A binder for this site on PDZ domain-containing protein 1 has to match a chemically mixed surface, where aliphatic and aromatic side chains lie among charged and polar groups, spread over both strands and loops. The binder here is a 63-residue minibinder.

Target sequence: GSSGSSGPKLCRLAKGENGYGFHLNAIRGLPGSFIKEVQKGGPADLAGLEDEDVIIEVNGVNVLDEPYEKVVDRIQSSGKNVTLLVCGKKSGPSSG

Starting binder sequence: MEEYKVLAAILKRIRRGGRVYYVLYAFERDENGRIEVYEYEFPGRYARLARKLARLFMRAAAQ

Modelled complex:
Amino acid sequence: GSSGSSGPKLCRLAKGENGYGFHLNAIRGLPGSFIKEVQKGGPADLAGLEDEDVIIEVNGVNVLDEPYEKVVDRIQSSGKNVTLLVCGKKSGPSSG
Amino acid sequence: MEEYKVLAAILKRIRRGGRVYYVLYAFERDENGRIEVYEYEFPGRYARLARKLARLFMRAAAQ
């Protein structure tokens, strides 16, 4: 298709009835917090978040060094909206 | 049984057509013990973020 591996994505989410429509996960042994279980049709899905996206910034603040609980707190403290900078990953290098 | 682990991480600076960008290659073992290679790509304006993410992955790999 197009030049689709565009790097970081800036996603603005509006809080819905069930929150932002994603779960945040952290895995021991892996740095950072990750997007999981994006609800189809929910705010995260509409904003372009995908499972496994690494959260880089919450509302312009770098959170790569922050533990999971602090990242959750920042997102929940954003009121009705949050802006996330995330970076997706691709499986496997392919010749290109 | 097995947890995810970073086995290695490599940050490359790549020049294509006069533009610079960064690719972080992360070698990870998943919960099934399979080794996967993942790529995180950053346009050049994100050089500092690319380096920060790379340092975190490299530190994780050193453990």

All structures are computed, and the effect of each mutation is inferred from the modelled interface rather than measured. Each mutant is compared with the parent sequence, meaning the best design up to that point.

E3K, in the binder's N-terminal loop, is predicted to disfavor binding to the target. The glutamate only grazes target R28, and the lysine mutant has no reliable docked model. A positive charge beside that arginine may be repulsive.

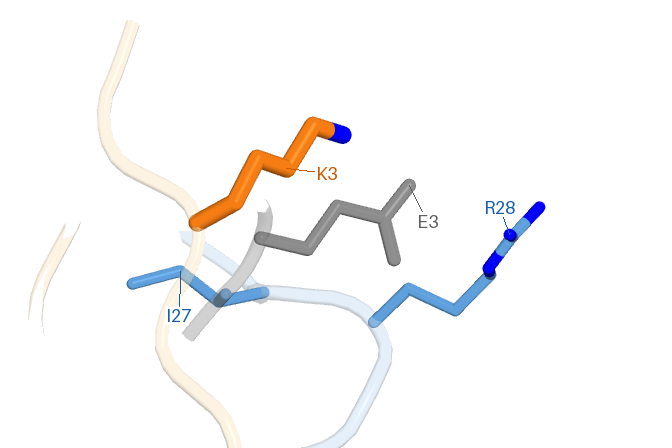
E3K overlaid on the parent's pose near target I27 and R28, with the old side chain gray, the new one orange and target residues blue. The close-ups each come from a single predicted structure, whose polar contacts are dashed; the text counts only contacts that most of the models share.

In the L56D mutant, predicted recognition of the target is far poorer. L56, on the binder's helix, rests against target P31 and L64. The mutant cannot be placed with confidence, plausibly because a short, charged aspartate is costly to strip of water on this nonpolar patch.

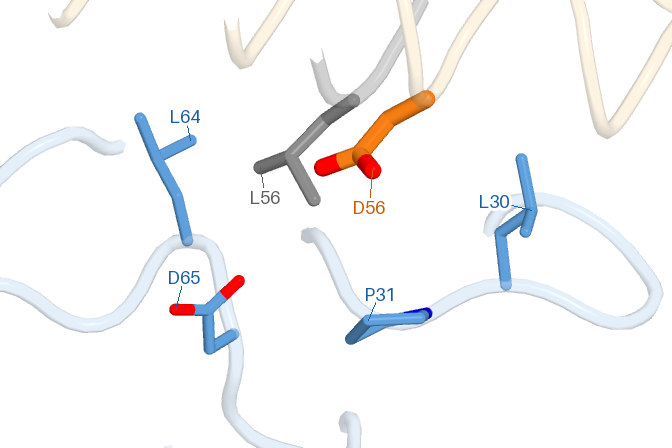
L56D with target L30, P31, L64 and D65.

With Y40W, the binder likely ranks far below the parent sequence. Y40, on the binder's third strand, lies against target V54, C87 and K89, whereas the tryptophan mutant has no dependable pose. Aromatic character alone seems insufficient: the larger ring may not fit, or the hydroxyl may be missed.

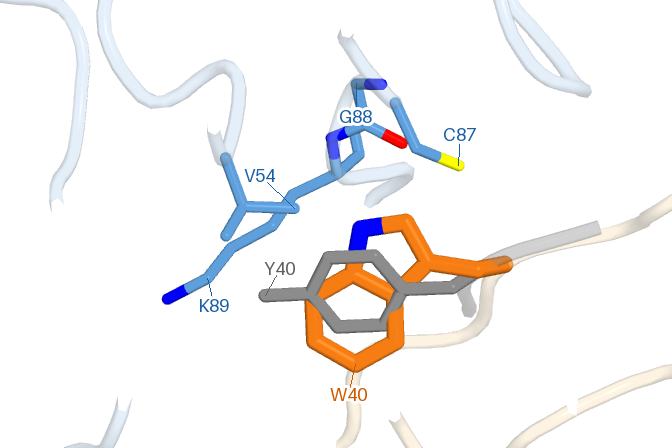
Y40W with target V54, C87, G88 and K89.

Relative to the parent sequence, V6A makes the predicted interaction much weaker. V6, on the binder's first strand, only brushes target G29, L30 and P31, yet with alanine the docking becomes uncertain. Such light contacts do not explain so large a loss, though valine may help support the strand itself.

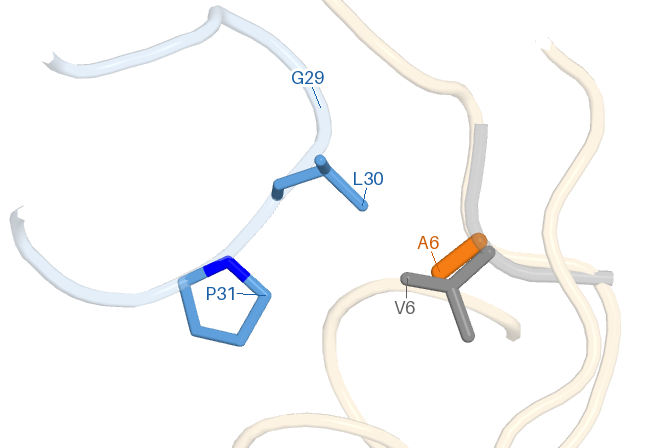
V6A overlaid on the parent's pose near target G29, L30 and P31.

K52N, in the binder's helix, is expected to disfavor binding. The lysine lies along target N62 and L64, hydrogen bonds to N62 and forms a salt bridge with target D65. No trustworthy complex emerges for asparagine, which lacks the charge and probably the reach for these interactions.

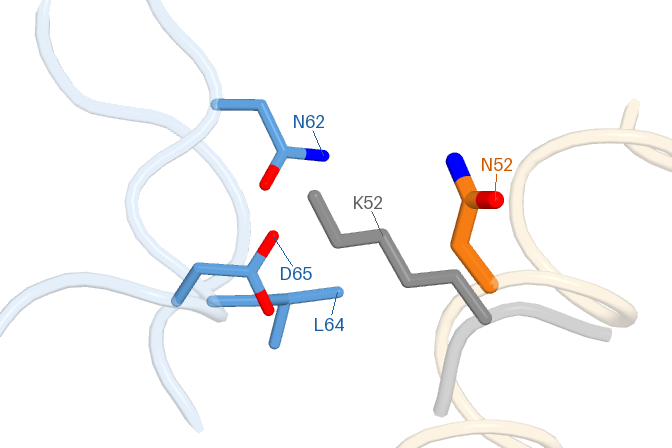
K52N with target N62, L64 and D65.

In the V6Q mutant, modelled recognition is far poorer. Valine's faint contact with the target's G29 to P31 loop gives way to an uncertain pose. Since a smaller residue and a longer polar one both fare badly, the position may need a compact, β-branched, nonpolar side chain.

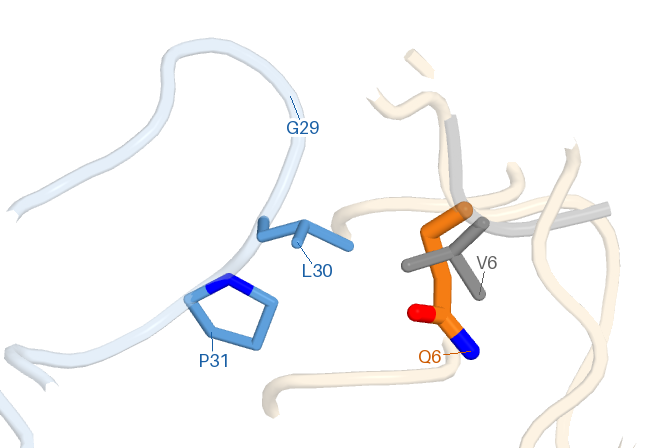
V6Q overlaid on the parent's pose near target G29, L30 and P31.

With L53W, the binder is predicted to rank well below the parent sequence. L53 extends from the binder's helix to target L64. The mutant has no convincing bound arrangement, which suggests too little room for an indole where the helix meets the target.

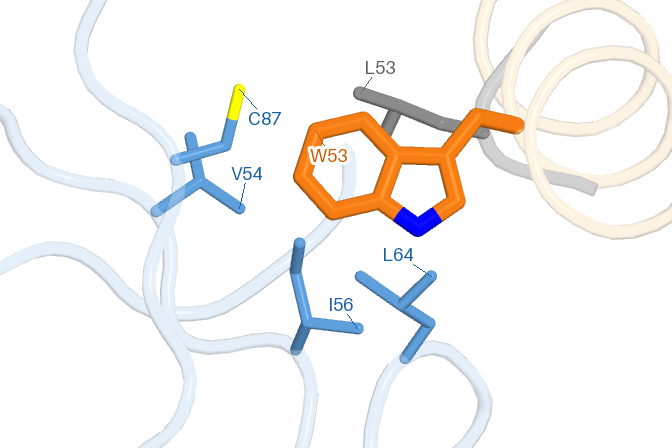
L53W overlaid on the parent's pose near target V54, I56, L64 and C87.

Compared with the parent sequence, Y40K makes the computed interaction much weaker. The tyrosine's seat on target V54, C87 and K89 has no reliable counterpart in the mutant. Lysine gives up the flat ring and would bring a positive charge near K89, and either could contribute.

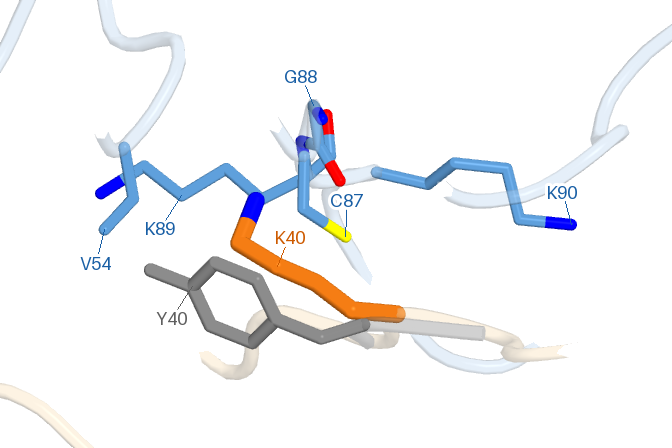
Y40K overlaid on the parent's pose near target V54, C87, G88, K89 and K90.

Y38W, on the binder's third strand, is predicted to favor binding. The tyrosine contacts target K89 and S91; tryptophan keeps K89 and trades S91 for target L30 and F34, so the broader ring probably helps by covering nonpolar surface. Elsewhere, binder Y4 gains a backbone hydrogen bond with target R28 and binder Y40 reaches target G88, while binder V37 loses its backbone hydrogen bond with target G92. Y38W joins the parent sequence.

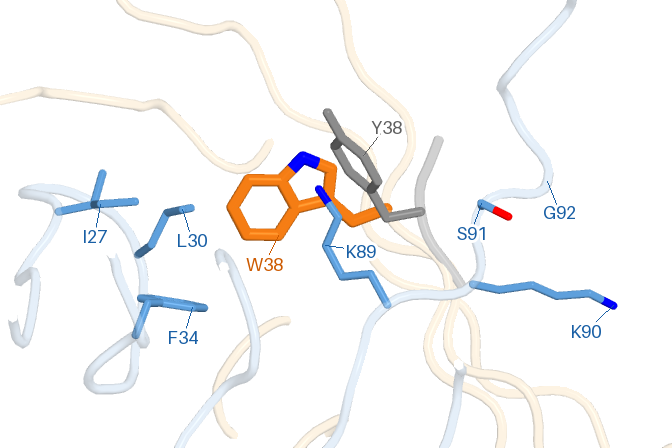
Y38W with target I27, L30, F34, K89, K90, S91 and G92.

In the L56E mutant, recognition is expected to be far poorer. Leucine's contact with target P31 and L64 is replaced by no well-defined pose. Glutamate reaches further than aspartate but also fares badly, pointing to the carboxylate, more than length, as the problem.

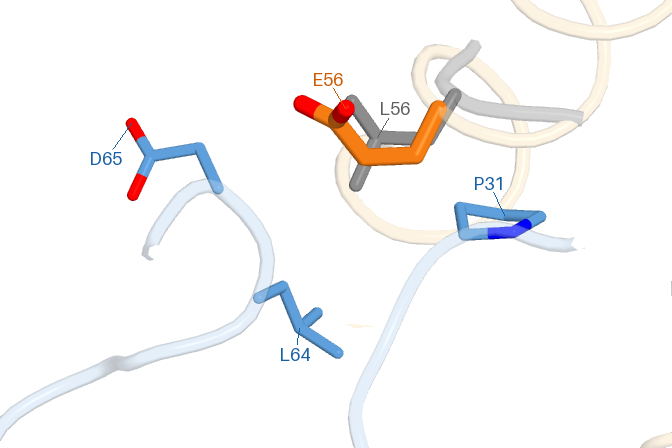
L56E with target P31, L64 and D65.

With L53E, the binder likely falls far below the parent sequence. The leucine meets target L64, and the glutamate mutant cannot be docked with any assurance. Burying a charge there is presumably costly. Taken with L53W, this suggests that both size and nonpolar character matter.

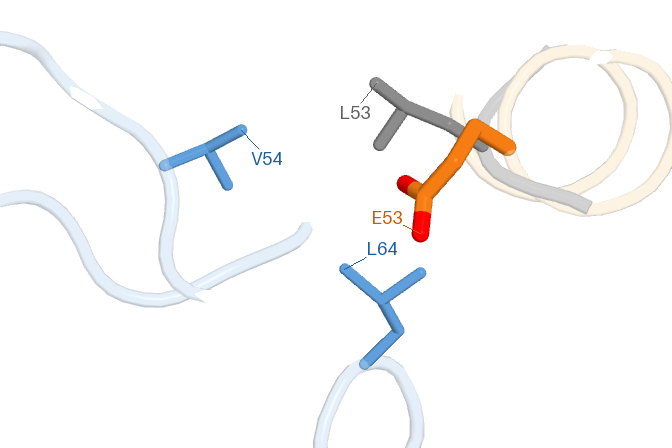
L53E overlaid on the parent's pose near target V54 and L64.

Relative to the parent sequence, E28L makes the predicted interaction much stronger. On the binder's second strand, glutamate and leucine both touch target L30. With the partner unchanged, the gain probably comes from chemistry, as hydrocarbon replaces a carboxylate against a nonpolar side chain. E28L is carried forward with Y38W.

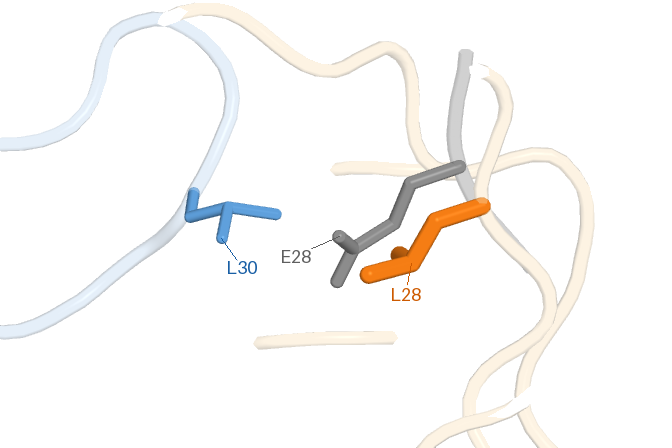
E28L with target L30.

R34E, on the binder's third strand, has a roughly neutral influence on predicted binding. Neither arginine nor glutamate keeps a consistent contact with the target, which may be why even a charge reversal is tolerated. The parent sequence retains R34.

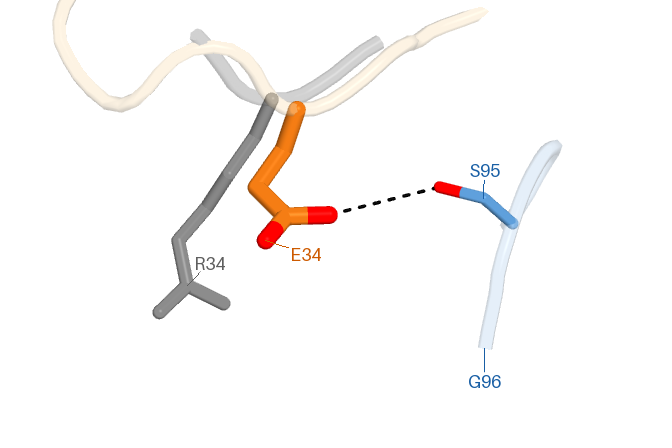
R34E with target S95 and G96.

In the Y4G mutant, computed recognition is far poorer. Y4, in the binder's N-terminal loop, covers target I27 and L30 and makes a backbone hydrogen bond with target R28. Glycine keeps only the hydrogen bond, so the loss likely reflects the missing ring and perhaps a floppier loop.

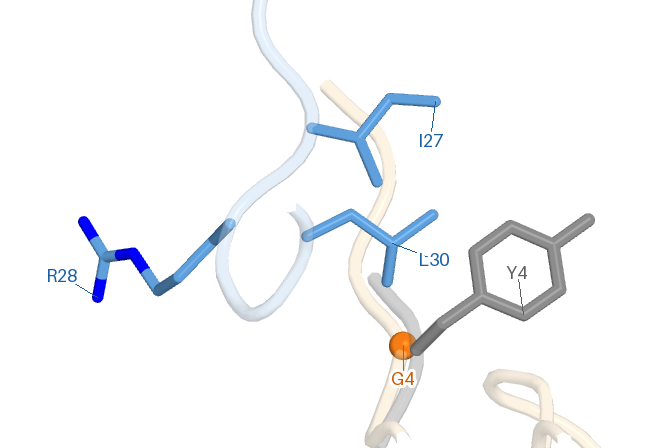
Y4G with target I27, R28 and L30.

With F57T, the binder is expected to rank far below the parent sequence. Both side chains reach target P31 from the binder's helix, but the surroundings shift. Binder Y4 loses target L30, binder V6 and W38 pick up target L30 and I27 respectively, and binder Y40 hydrogen bonds to the backbone of target E52. These additions apparently cannot make up for replacing a broad ring with a small polar group.

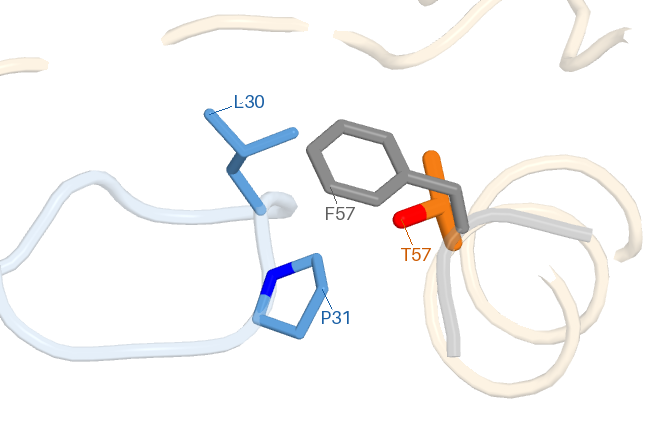
F57T with target L30 and P31.

Against the parent sequence, Y21N makes the modelled interaction neither appreciably stronger nor weaker. This position on the binder's second strand has no lasting target contact with either residue, so the ring seems to add little to the interface. The parent sequence keeps Y21.

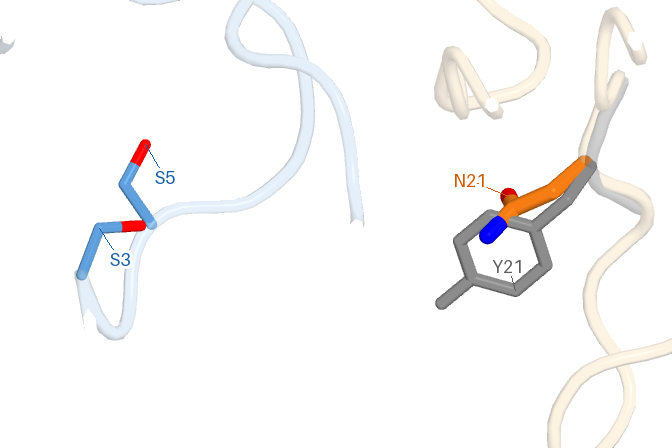
Y21N with target S3 and S5.

R19A, also on the binder's second strand, is predicted to have little influence on binding. Neither arginine nor alanine engages the target consistently, which fits the absence of a clear effect. The mutation is not carried forward.

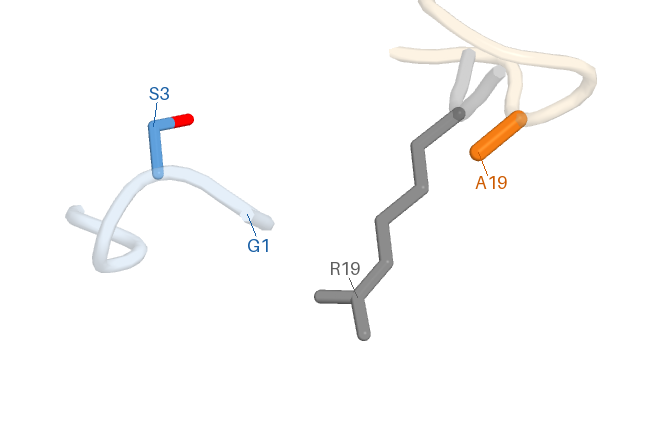
R19A with target G1 and S3.

In the L49V mutant, predicted recognition is better. Valine keeps leucine's contact with target I56, while K52 and L56, further along the binder's helix, gain packing against target D65. The shorter side chain may let the helix settle more snugly. L49V joins the parent sequence.

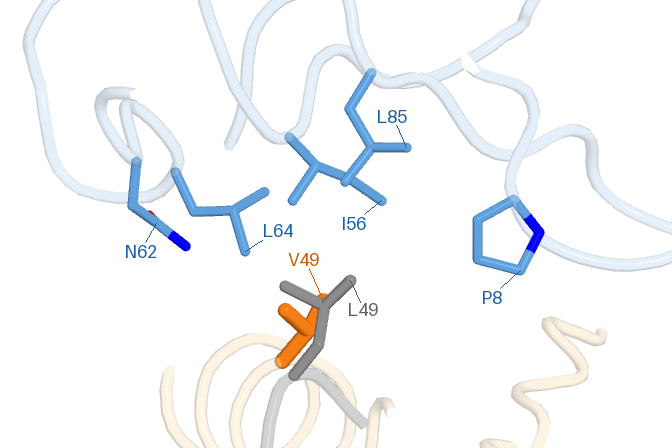
L49V with target P8, I56, N62, L64 and L85.

The best design overall combines E28L, Y38W and L49V, and is predicted to rank far above the starting binder.

Final binder sequence: MEEYKVLAAILKRIRRGGRVYYVLYAFLRDENGRIEVWEYEFPGRYARVARKLARLFMRAAAQ

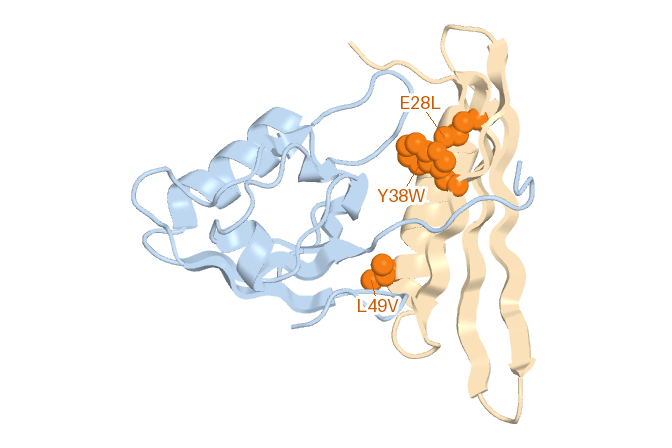
The whole final complex, with the target pale blue, the binder pale orange and side chains that differ from the start as orange spheres.

The predictions favor a binder that surrounds target L30 with nonpolar side chains: a ring at binder position 4, leucine at 28 and tryptophan at 38, which also reaches target F34. Valine is preferred at binder position 6 despite its light contact. On the binder's third strand, tyrosine suits position 40, facing target V54, C87 and K89. Nearby, binder E39 makes a backbone hydrogen bond with target K90, and binder F42, P43 and Y46 meet target P8, though no mutant tests these positions.

Along the binder's helix, the predictions favor compact valine at 49 against target I56, leucines at 53 and 56 against target L64, phenylalanine at 57 against target P31, and lysine at 52 to pair with target N62 and D65. They argue against carboxylates at binder positions 28, 53 and 56, lysine at 3 or 40, tryptophan at 40 or 53, and cutting back the side chains at 4, 6 or 57. Binder positions 19, 21 and 34 lie outside the stable interface and appear to tolerate the substitutions tried.